Fitting a nanobody to a helix end on a Maricaulis acetyltransferase

The surface covered by this nanobody lay at the end of a helix on its target, a GNAT family acetyltransferase from Maricaulis. It took in the loop after that helix and parts of the chain near both termini, making a patch rich in charged side chains.

Target sequence: MQTTSNHPAGIVLRRGERSDIAALTRVFYRAVREGAGPEYSTEQRAAWAPAPPEVEAWDKRLTPQAVFVAELDGAVIGFMSVKSDGYIDLAFVDPEHIGHGVAQLLYDRLEAHARETGMERLYSDASARARILFERQGWTVEAAQKPMIRGVELHNYRMSKALADED

Starting nanobody sequence: DVQLVESGGGVVQPGGSLRLSCVASGYDSSDLGIGWYRQAPGKEREKVAHILTDGDTIYADSAKGRFTISRDESKNTVYLQMNSLRPEDTAAYYCRAYLNVRKKAYWGQGTLVTVSS

The two are predicted to dock like this:
């Protein structure tokens, strides 16, 4: 299923499908290992993403969620996912396409979906990089957190945004 | 600016069927994300089904397999076909439309569904 897109540089937004899962795992892996460098050490990035996730596990994780995918020249270059209660679970852009507005396009599509389906707020455990995007969208930080992942302490932020009518 | 009028509620026996209608005015129904909600006495309002501007449909677990949401663009109307009705489906049913260009939700006045023997 596809909505009409008005995006520059040939970027196409669409809903994610189960056939996308392998590509999504690879975007996640590349984004963490190659793209999170200033905010996370090599040890932290390896703990976060030691290998591309198993496709079967991510299929189960993402099937109940709404997934939004950005494509360029037929290749997936970014995605975001949201649960029915407003939790943004995953938000990643291929590191070779950072700085070209891909994250913004995905976020706008996700927020429109949330509003159409009557969600009253969005929330997330956001990485340091995702925090930058979310603050620009009017989110607030509610807590700084230090989760342990595979024995390594990382840092992220509980963040939220109320979805009030803008009339 | 968007007005919604629900109809089709009534009293029906368990196992019966009803079709609710939500007629939109002010905008084409295809430009609106439209959903059905319900509220039983003493309970919070809950989502039942949505049909989005991209045509996607979403159902609450309580509705899956029994209810179908659809759109008839020629009549500017969204329907909720409710089959295999149970006493637990008794509620006031409300139509909600979300208009993306205004970023605003609009509500109908509701239609009452009673499922009892």
């Amino acid at each position: 299923m596809q909505t009409t897109s008005n995006h520059p540089a040939g970027i196409v937004l669409r809903r994610g499908e189960r056939s996308d899962i392998a590509a999504l795992t690879r975007v996640f892996y590349r984004a963490v290992r190659e793209g999170a460098g200033p905010e996370y050490s090599t040890e932290q990035r390896a703990a976060w993403a030691p290998a591309p996730p198993e496709v079967e596990a991510w299929d189960k994780r993402l099937t109940p969620q709404a997934v939004f995918v950005a494509e360029l020249d037929g290749a997936v270059i970014g995605f975001m996912s949201v649960k029915s209660d407003g939790y943004i679970d995953l938000a990643f852009v291929d590191p070779e396409h950072i700085g070209h507005g891909v994250a913004q396009l995905l976020y706008d599509r996700l927020e429109a979906h949330a509003r159409e389906t009557g969600m009253e707020r969005l929330y997330s455990d956001a990485s340091a990089r995702a925090r930058i995007l979310f603050e620009r969208q009017g989110w607030t930080v509610e807590a700084a957190q230090k989760p342990m992942i595979r024995g390594v302490e990382l840092h992220n932020y509980r963040m939220s945004k109320a979805l009030a009518d803008e009339d | 600016d968007v007005q919604l009028v629900e109809s089709g509620g009534g009293v029906v026996q368990p196992g019966g069927s009803l079709r609710l209608s939500c007629v939109a005015s002010g905008y084409d129904s295809s430009d609106l994300g439209i959903g059905w909600y319900r509220q039983a006495p003493g309970k919070e309002r809950e989502k039942v089904a949505h049909i989005l501007t991209d045509g996607d449909t979403i159902y609450a677990d309580s509705a899956k397999g029994r209810f179908t949401i659809s759109r008839d663009e020629s009549k500017n109307t969204v329907y909720l076909q409710m089959n295999s009705l149970r006493p637990e489906d008794t509620a006031a049913y409300y139509c909600r439309a979300y208009l993306n260009v205004r970023k605003k939700a609009y509500w109908g006045q509701g239609t009452l569904v009673t499922v009892s023997s």

Every structure and effect described here came from computational prediction, with nothing measured. Residues are numbered sequentially along each chain, without an antibody numbering scheme.

At the start, the binder's CDR2 loop rested H50, L52 and T53 against target E116 and T117, while its D54 and D56 paired with target arginines. From CDR3, R96, Y98 and N100 gathered around target R115 and E116, and R102 and K103 reached the target's acidic tail. K47, in the binder's framework, hydrogen bonded to the backbone of target T117. Each mutant was made from and compared with the best design so far, called the parent.

1. Predicted binding after D54T and D56P was about unchanged, so the parent stayed. Both changes removed a negative charge from CDR2. Binder D54 had formed a salt bridge with target R109, which threonine only grazed. Binder D56 had paired with target R15 and leaned on M1, whereas proline found no lasting partner. The hydrogen bond from binder N100 to target E116 also went, along with some packing by binder L52 and T53. The contacts did not explain why these losses cost so little.

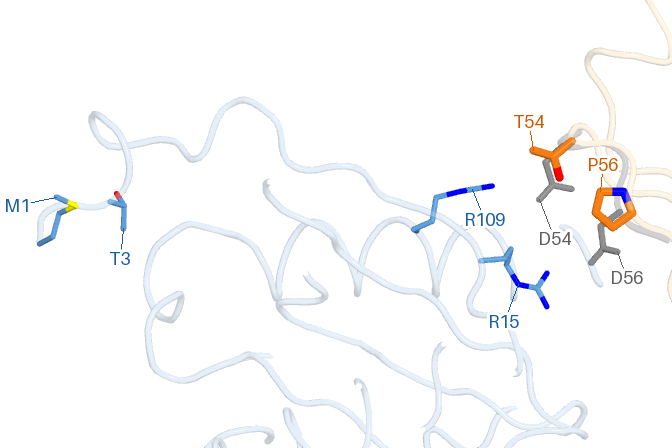
D54T and D56P, with old side chains in gray, new ones in orange, and target M1, T3, R15 and R109 in blue. In every panel, a dashed line is a polar contact in that particular model; some don't hold up in repeat predictions, and the text doesn't count them.

2. When L52G was modeled, the complex was essentially unaffected, and the change was not kept. The CDR2 leucine had lain against target E116 and T117, and glycine made no steady contact. Binder T53 lost some of its hold on target E116, but binder H50 gained packing and a hydrogen bond to that residue's backbone, and binder D54 picked up a salt bridge with target R15. These gains may have offset the losses.

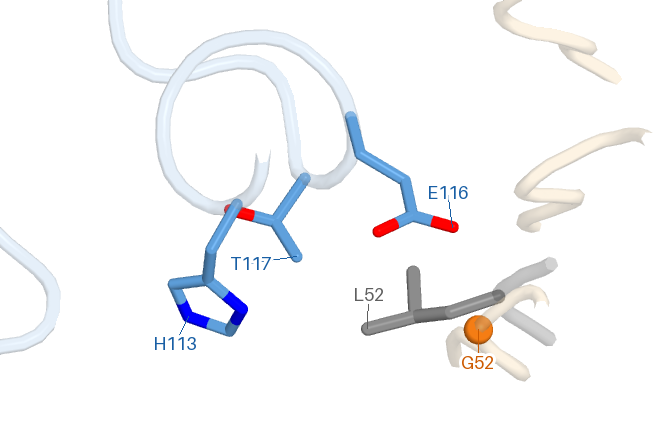
L52G beside target H113, E116 and T117.

3. The D54P and I58V changes seemed to help in the prediction, and this mutant became the parent. Proline replaced the salt bridge to target R109 with packing against it. Valine, like the isoleucine before it, only brushed target H113 and T117, while binder L52 gained contact with that histidine. Proline restricts the backbone and may have held CDR2 in a useful shape, but neither change was tested alone.

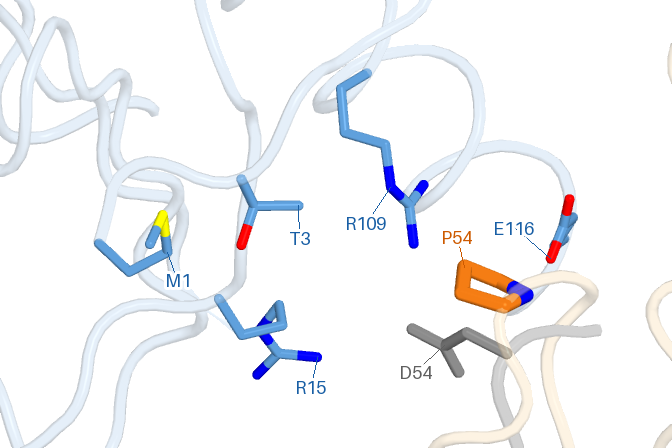
D54P with target R109, R15 and E116 among the surrounding residues.

4. With L52Y and K103W applied, binding was predicted to go down sharply, and both were dropped. In the parent, binder L52 lay against target H113, E116 and T117, while binder K103 sat near the like charge of target R115. The mutant could not be placed reliably on the target, leaving its contacts unknown. Either aromatic ring might have been too bulky, outweighing any relief from charge repulsion.

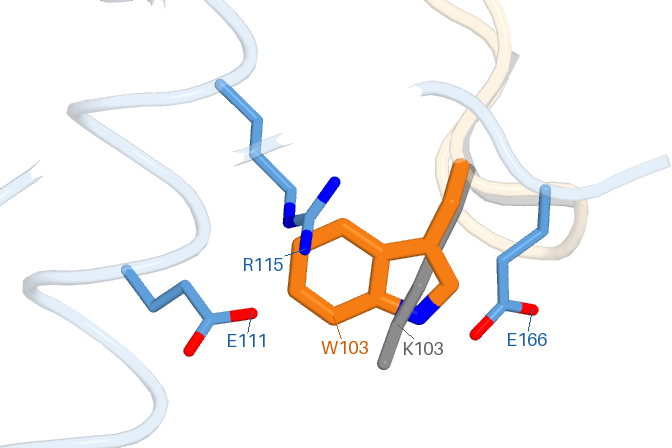
K103W laid onto the parent's pose, near target E111, R115 and E166.

5. Predicted binding after Y98F was greatly reduced, so the parent stood. This CDR3 tyrosine had rested against target R115 and E116 and hydrogen bonded to the arginine. Phenylalanine kept the ring without the hydroxyl, and no dependable binding position emerged. The lost hydrogen bond was an obvious suspect, although any need for it could have been particular to this parent.

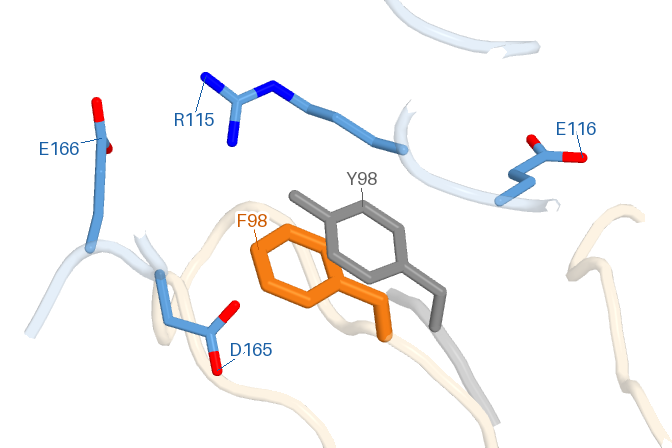
Y98F laid onto the parent's pose, with target R115, E116, D165 and E166.

6. When Y98F and R102L were modeled together, the complex was stabilized, and both passed into a new parent. Binder F98 lay against target R115 and E116 without the hydrogen bond, so that bond was not essential. Binder R102 had only skimmed target E166, and leucine had no steady partner. Since R102L was the sole difference from mutant 5, it accounted for the recovery when F98 was present. Its contacts did not show why, though an effect on the shape or charge of CDR3 was plausible.

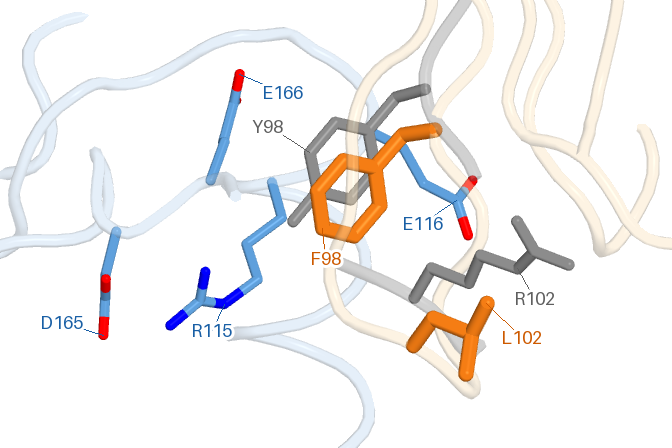
Y98F and R102L with target R115, E116, D165 and E166.

7. The S30N and F98Y changes seemed to hurt predicted binding badly and were discarded. Binder S30, in CDR1, had made no lasting contact, while binder F98 had covered target R115 and E116. The mutant had no trustworthy placement. Tyrosine may have suited the loop less well with leucine at binder position 102, but the new asparagine could also have been responsible.

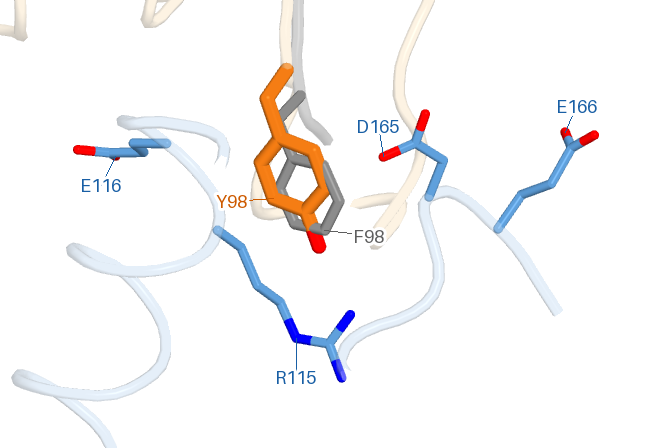
F98Y near target R115, E116, D165 and E166.

8. With G33N applied, computed binding fell steeply, and the parent kept its glycine. This CDR1 residue had made only glancing contact with target E116, and the mutant's position on the target was uncertain. Glycine takes little room and allows unusual backbone angles, so asparagine may have crowded the interface or strained the loop.

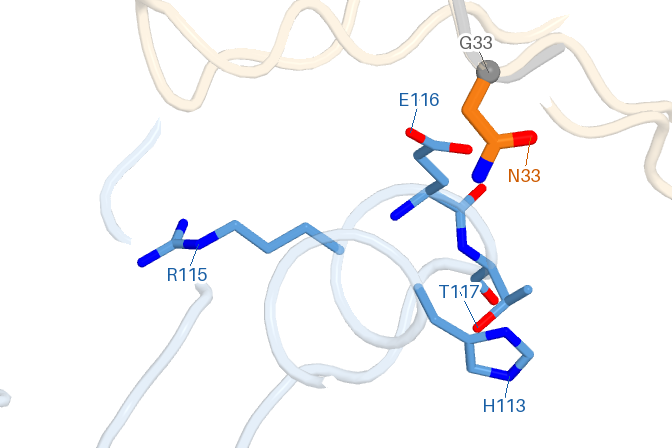
G33N laid onto the parent's pose, facing target H113, R115, E116 and T117.

9. Predicted binding after V58T and K103H was much weaker, and neither was carried forward. The nanobody adopted a different pose. Its V58 had lightly touched target H113 and T117, whereas T58 grazed target E135. Its K103 had been near target R115, whereas H103 lay against target Y123. That new packing belonged to a poorer arrangement overall, and the shift could not be assigned to either change.

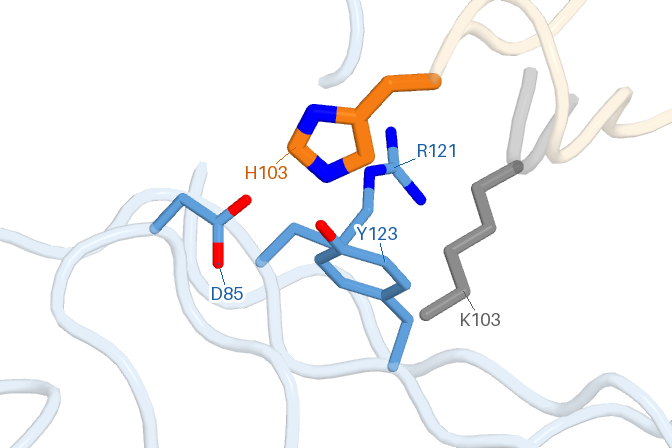
K103H with the parent laid onto the new pose, beside target D85, R121 and Y123.

10. When D31V and R96Y were modeled, the complex was strongly destabilized, so the parent remained. Binder D31, in CDR1, had no regular partner, but binder R96 had hydrogen bonded to the backbone of target R115 and E116. No reliable pose was found for the mutant. Arginine suits the free carbonyl oxygens at a helix end, which made its loss the likelier cause, though this pair alone could not establish that.

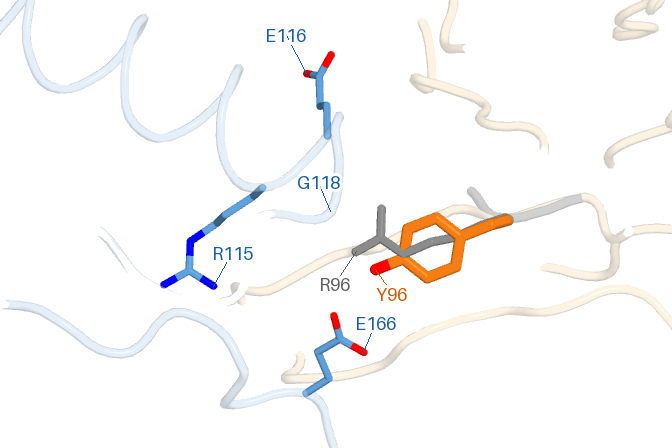
R96Y laid onto the parent's pose, with target R115, E116, G118 and E166.

11. The V58N and A105H changes seemed to do considerable harm in the prediction and were left behind. Binder V58 had sat at the fringe of target H113 and T117, and binder A105, in CDR3, had made no steady contact. The mutant could not be positioned with confidence, and the sparse contacts of these two residues did not explain so large a loss.

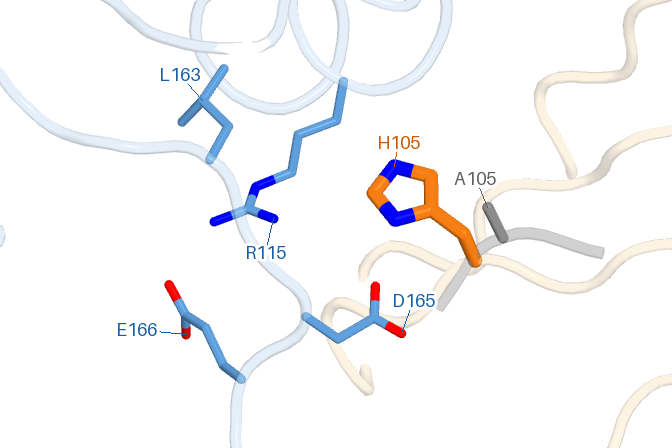
A105H with target R115, L163, D165 and E166.

12. With R96Y applied alone, binding was expected to drop sharply, and the arginine stayed. No credible pose replaced the one in which binder R96 held the backbone of target R115 and E116. This change was therefore enough to cause a loss like that of mutant 10. Tyrosine probably could not reproduce arginine's flexible reach, positive charge and multiple hydrogen bond donors.

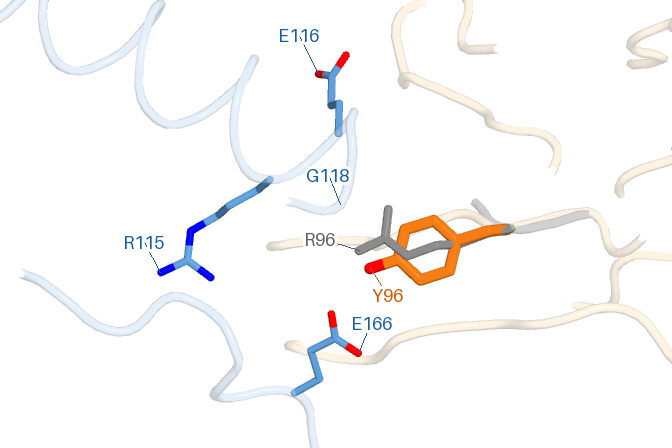
R96Y alone, laid onto the parent's pose near target R115, E116, G118 and E166.

13. Modeled binding after L52I and A105E was greatly reduced, and the parent was retained. Binder L52 had spanned target H113, E116 and T117, while binder A105 had no stable partner. The mutant's placement was too uncertain to read contacts from. Isoleucine may have fitted the helix poorly, or the added glutamate may have been repelled by the target's acidic tail.

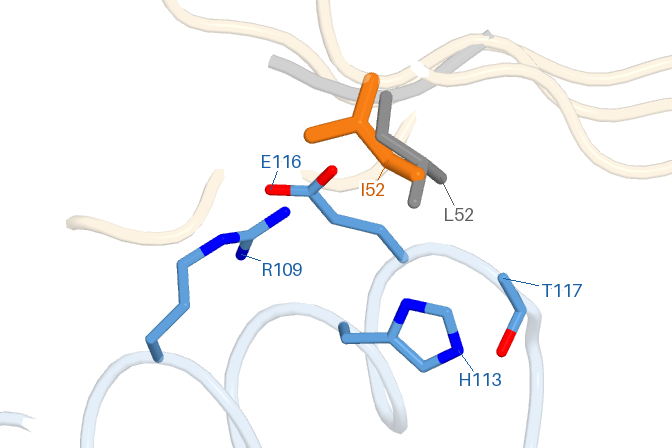
L52I laid onto the parent's pose, against target R109, H113, E116 and T117.

14. When D28A and H50W were modeled, the complex was severely destabilized, and neither change survived. Binder D28, in CDR1, had made no persistent contact, whereas binder H50 had rested on target T117. The mutant lacked a convincing pose. Tryptophan's larger ring might not have fitted against the helix end, but an effect of D28A could not be excluded.

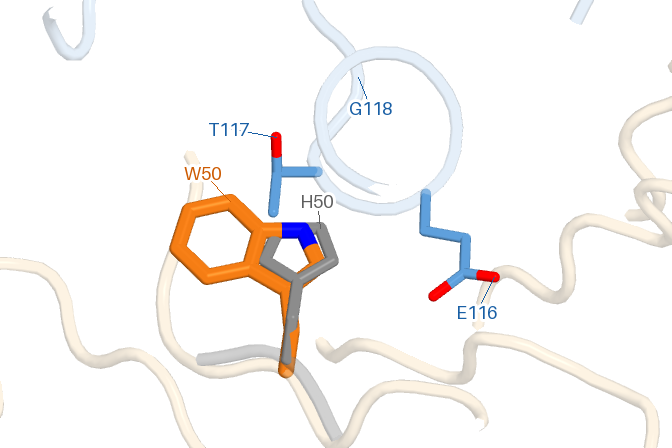
H50W beside target E116, T117 and G118.

15. The L52T change seemed to help predicted binding and was kept. Leucine had touched target H113, E116 and T117, while threonine lay against E116 only. Binder D56 gained packing against target R15, and binder R96 lost its hydrogen bond to the backbone of target E116. A small polar side chain may have suited this charged surface while preserving a contact that glycine had lacked. Threonine branches near the backbone as isoleucine does, so branching alone was unlikely to explain mutant 13.

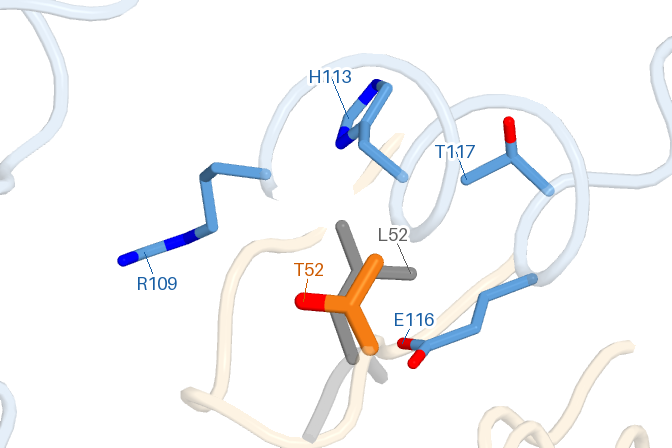
L52T with target R109, H113, E116 and T117.

Mutant 15 was the best design overall, carrying L52T, D54P, I58V, Y98F and R102L. It was predicted to bind far better than the starting nanobody, with a confidently modeled interface.

Final nanobody sequence: DVQLVESGGGVVQPGGSLRLSCVASGYDSSDLGIGWYRQAPGKEREKVAHITTPGDTVYADSAKGRFTISRDESKNTVYLQMNSLRPEDTAAYYCRAFLNVLKKAYWGQGTLVTVSS

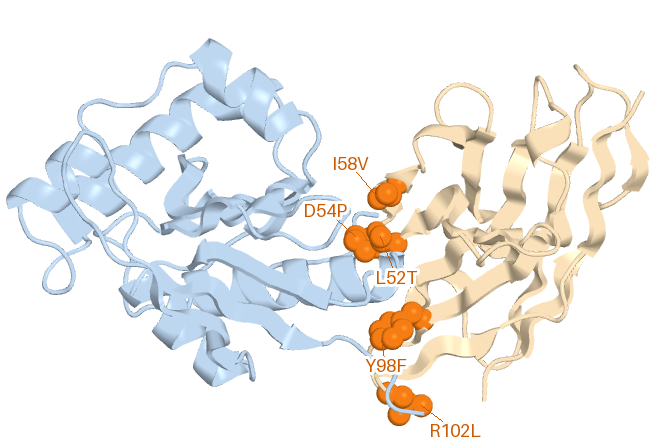
The whole final complex, with the target in pale blue, the binder in pale orange and side chains that differ from the start as orange spheres.

For this target, the predictions favored a binder that offered hydrogen bond donors to the backbone at the helix end and packed around target E116. Long, basic side chains supplied the donors, with binder R96 reaching target R115 and binder K47 reaching target T117 and G118. Small polar residues, binder T52 and T53, met target E116, with T53 hydrogen bonding to it. The aromatic ring of binder F98 covered target R115 and E116, but was favored only alongside L102. Around this core, binder H50 rested on target T117, binder N100 on target A112, and binder K103 made a backbone hydrogen bond with target E166. Binder D56 kept its salt bridge to target R15, although the CDR2 salt bridges appeared dispensable, and binder P54 and V58 were favored as a pair.

The clearest things to avoid in the binder, according to the predictions, were tyrosine at 96, asparagine at 33, and phenylalanine at 98 while 102 remained arginine. Larger rings at 50, 52 or 103, polar residues at 58 and bigger side chains at 105 also accompanied large losses, but only in paired changes, so those warnings were less certain.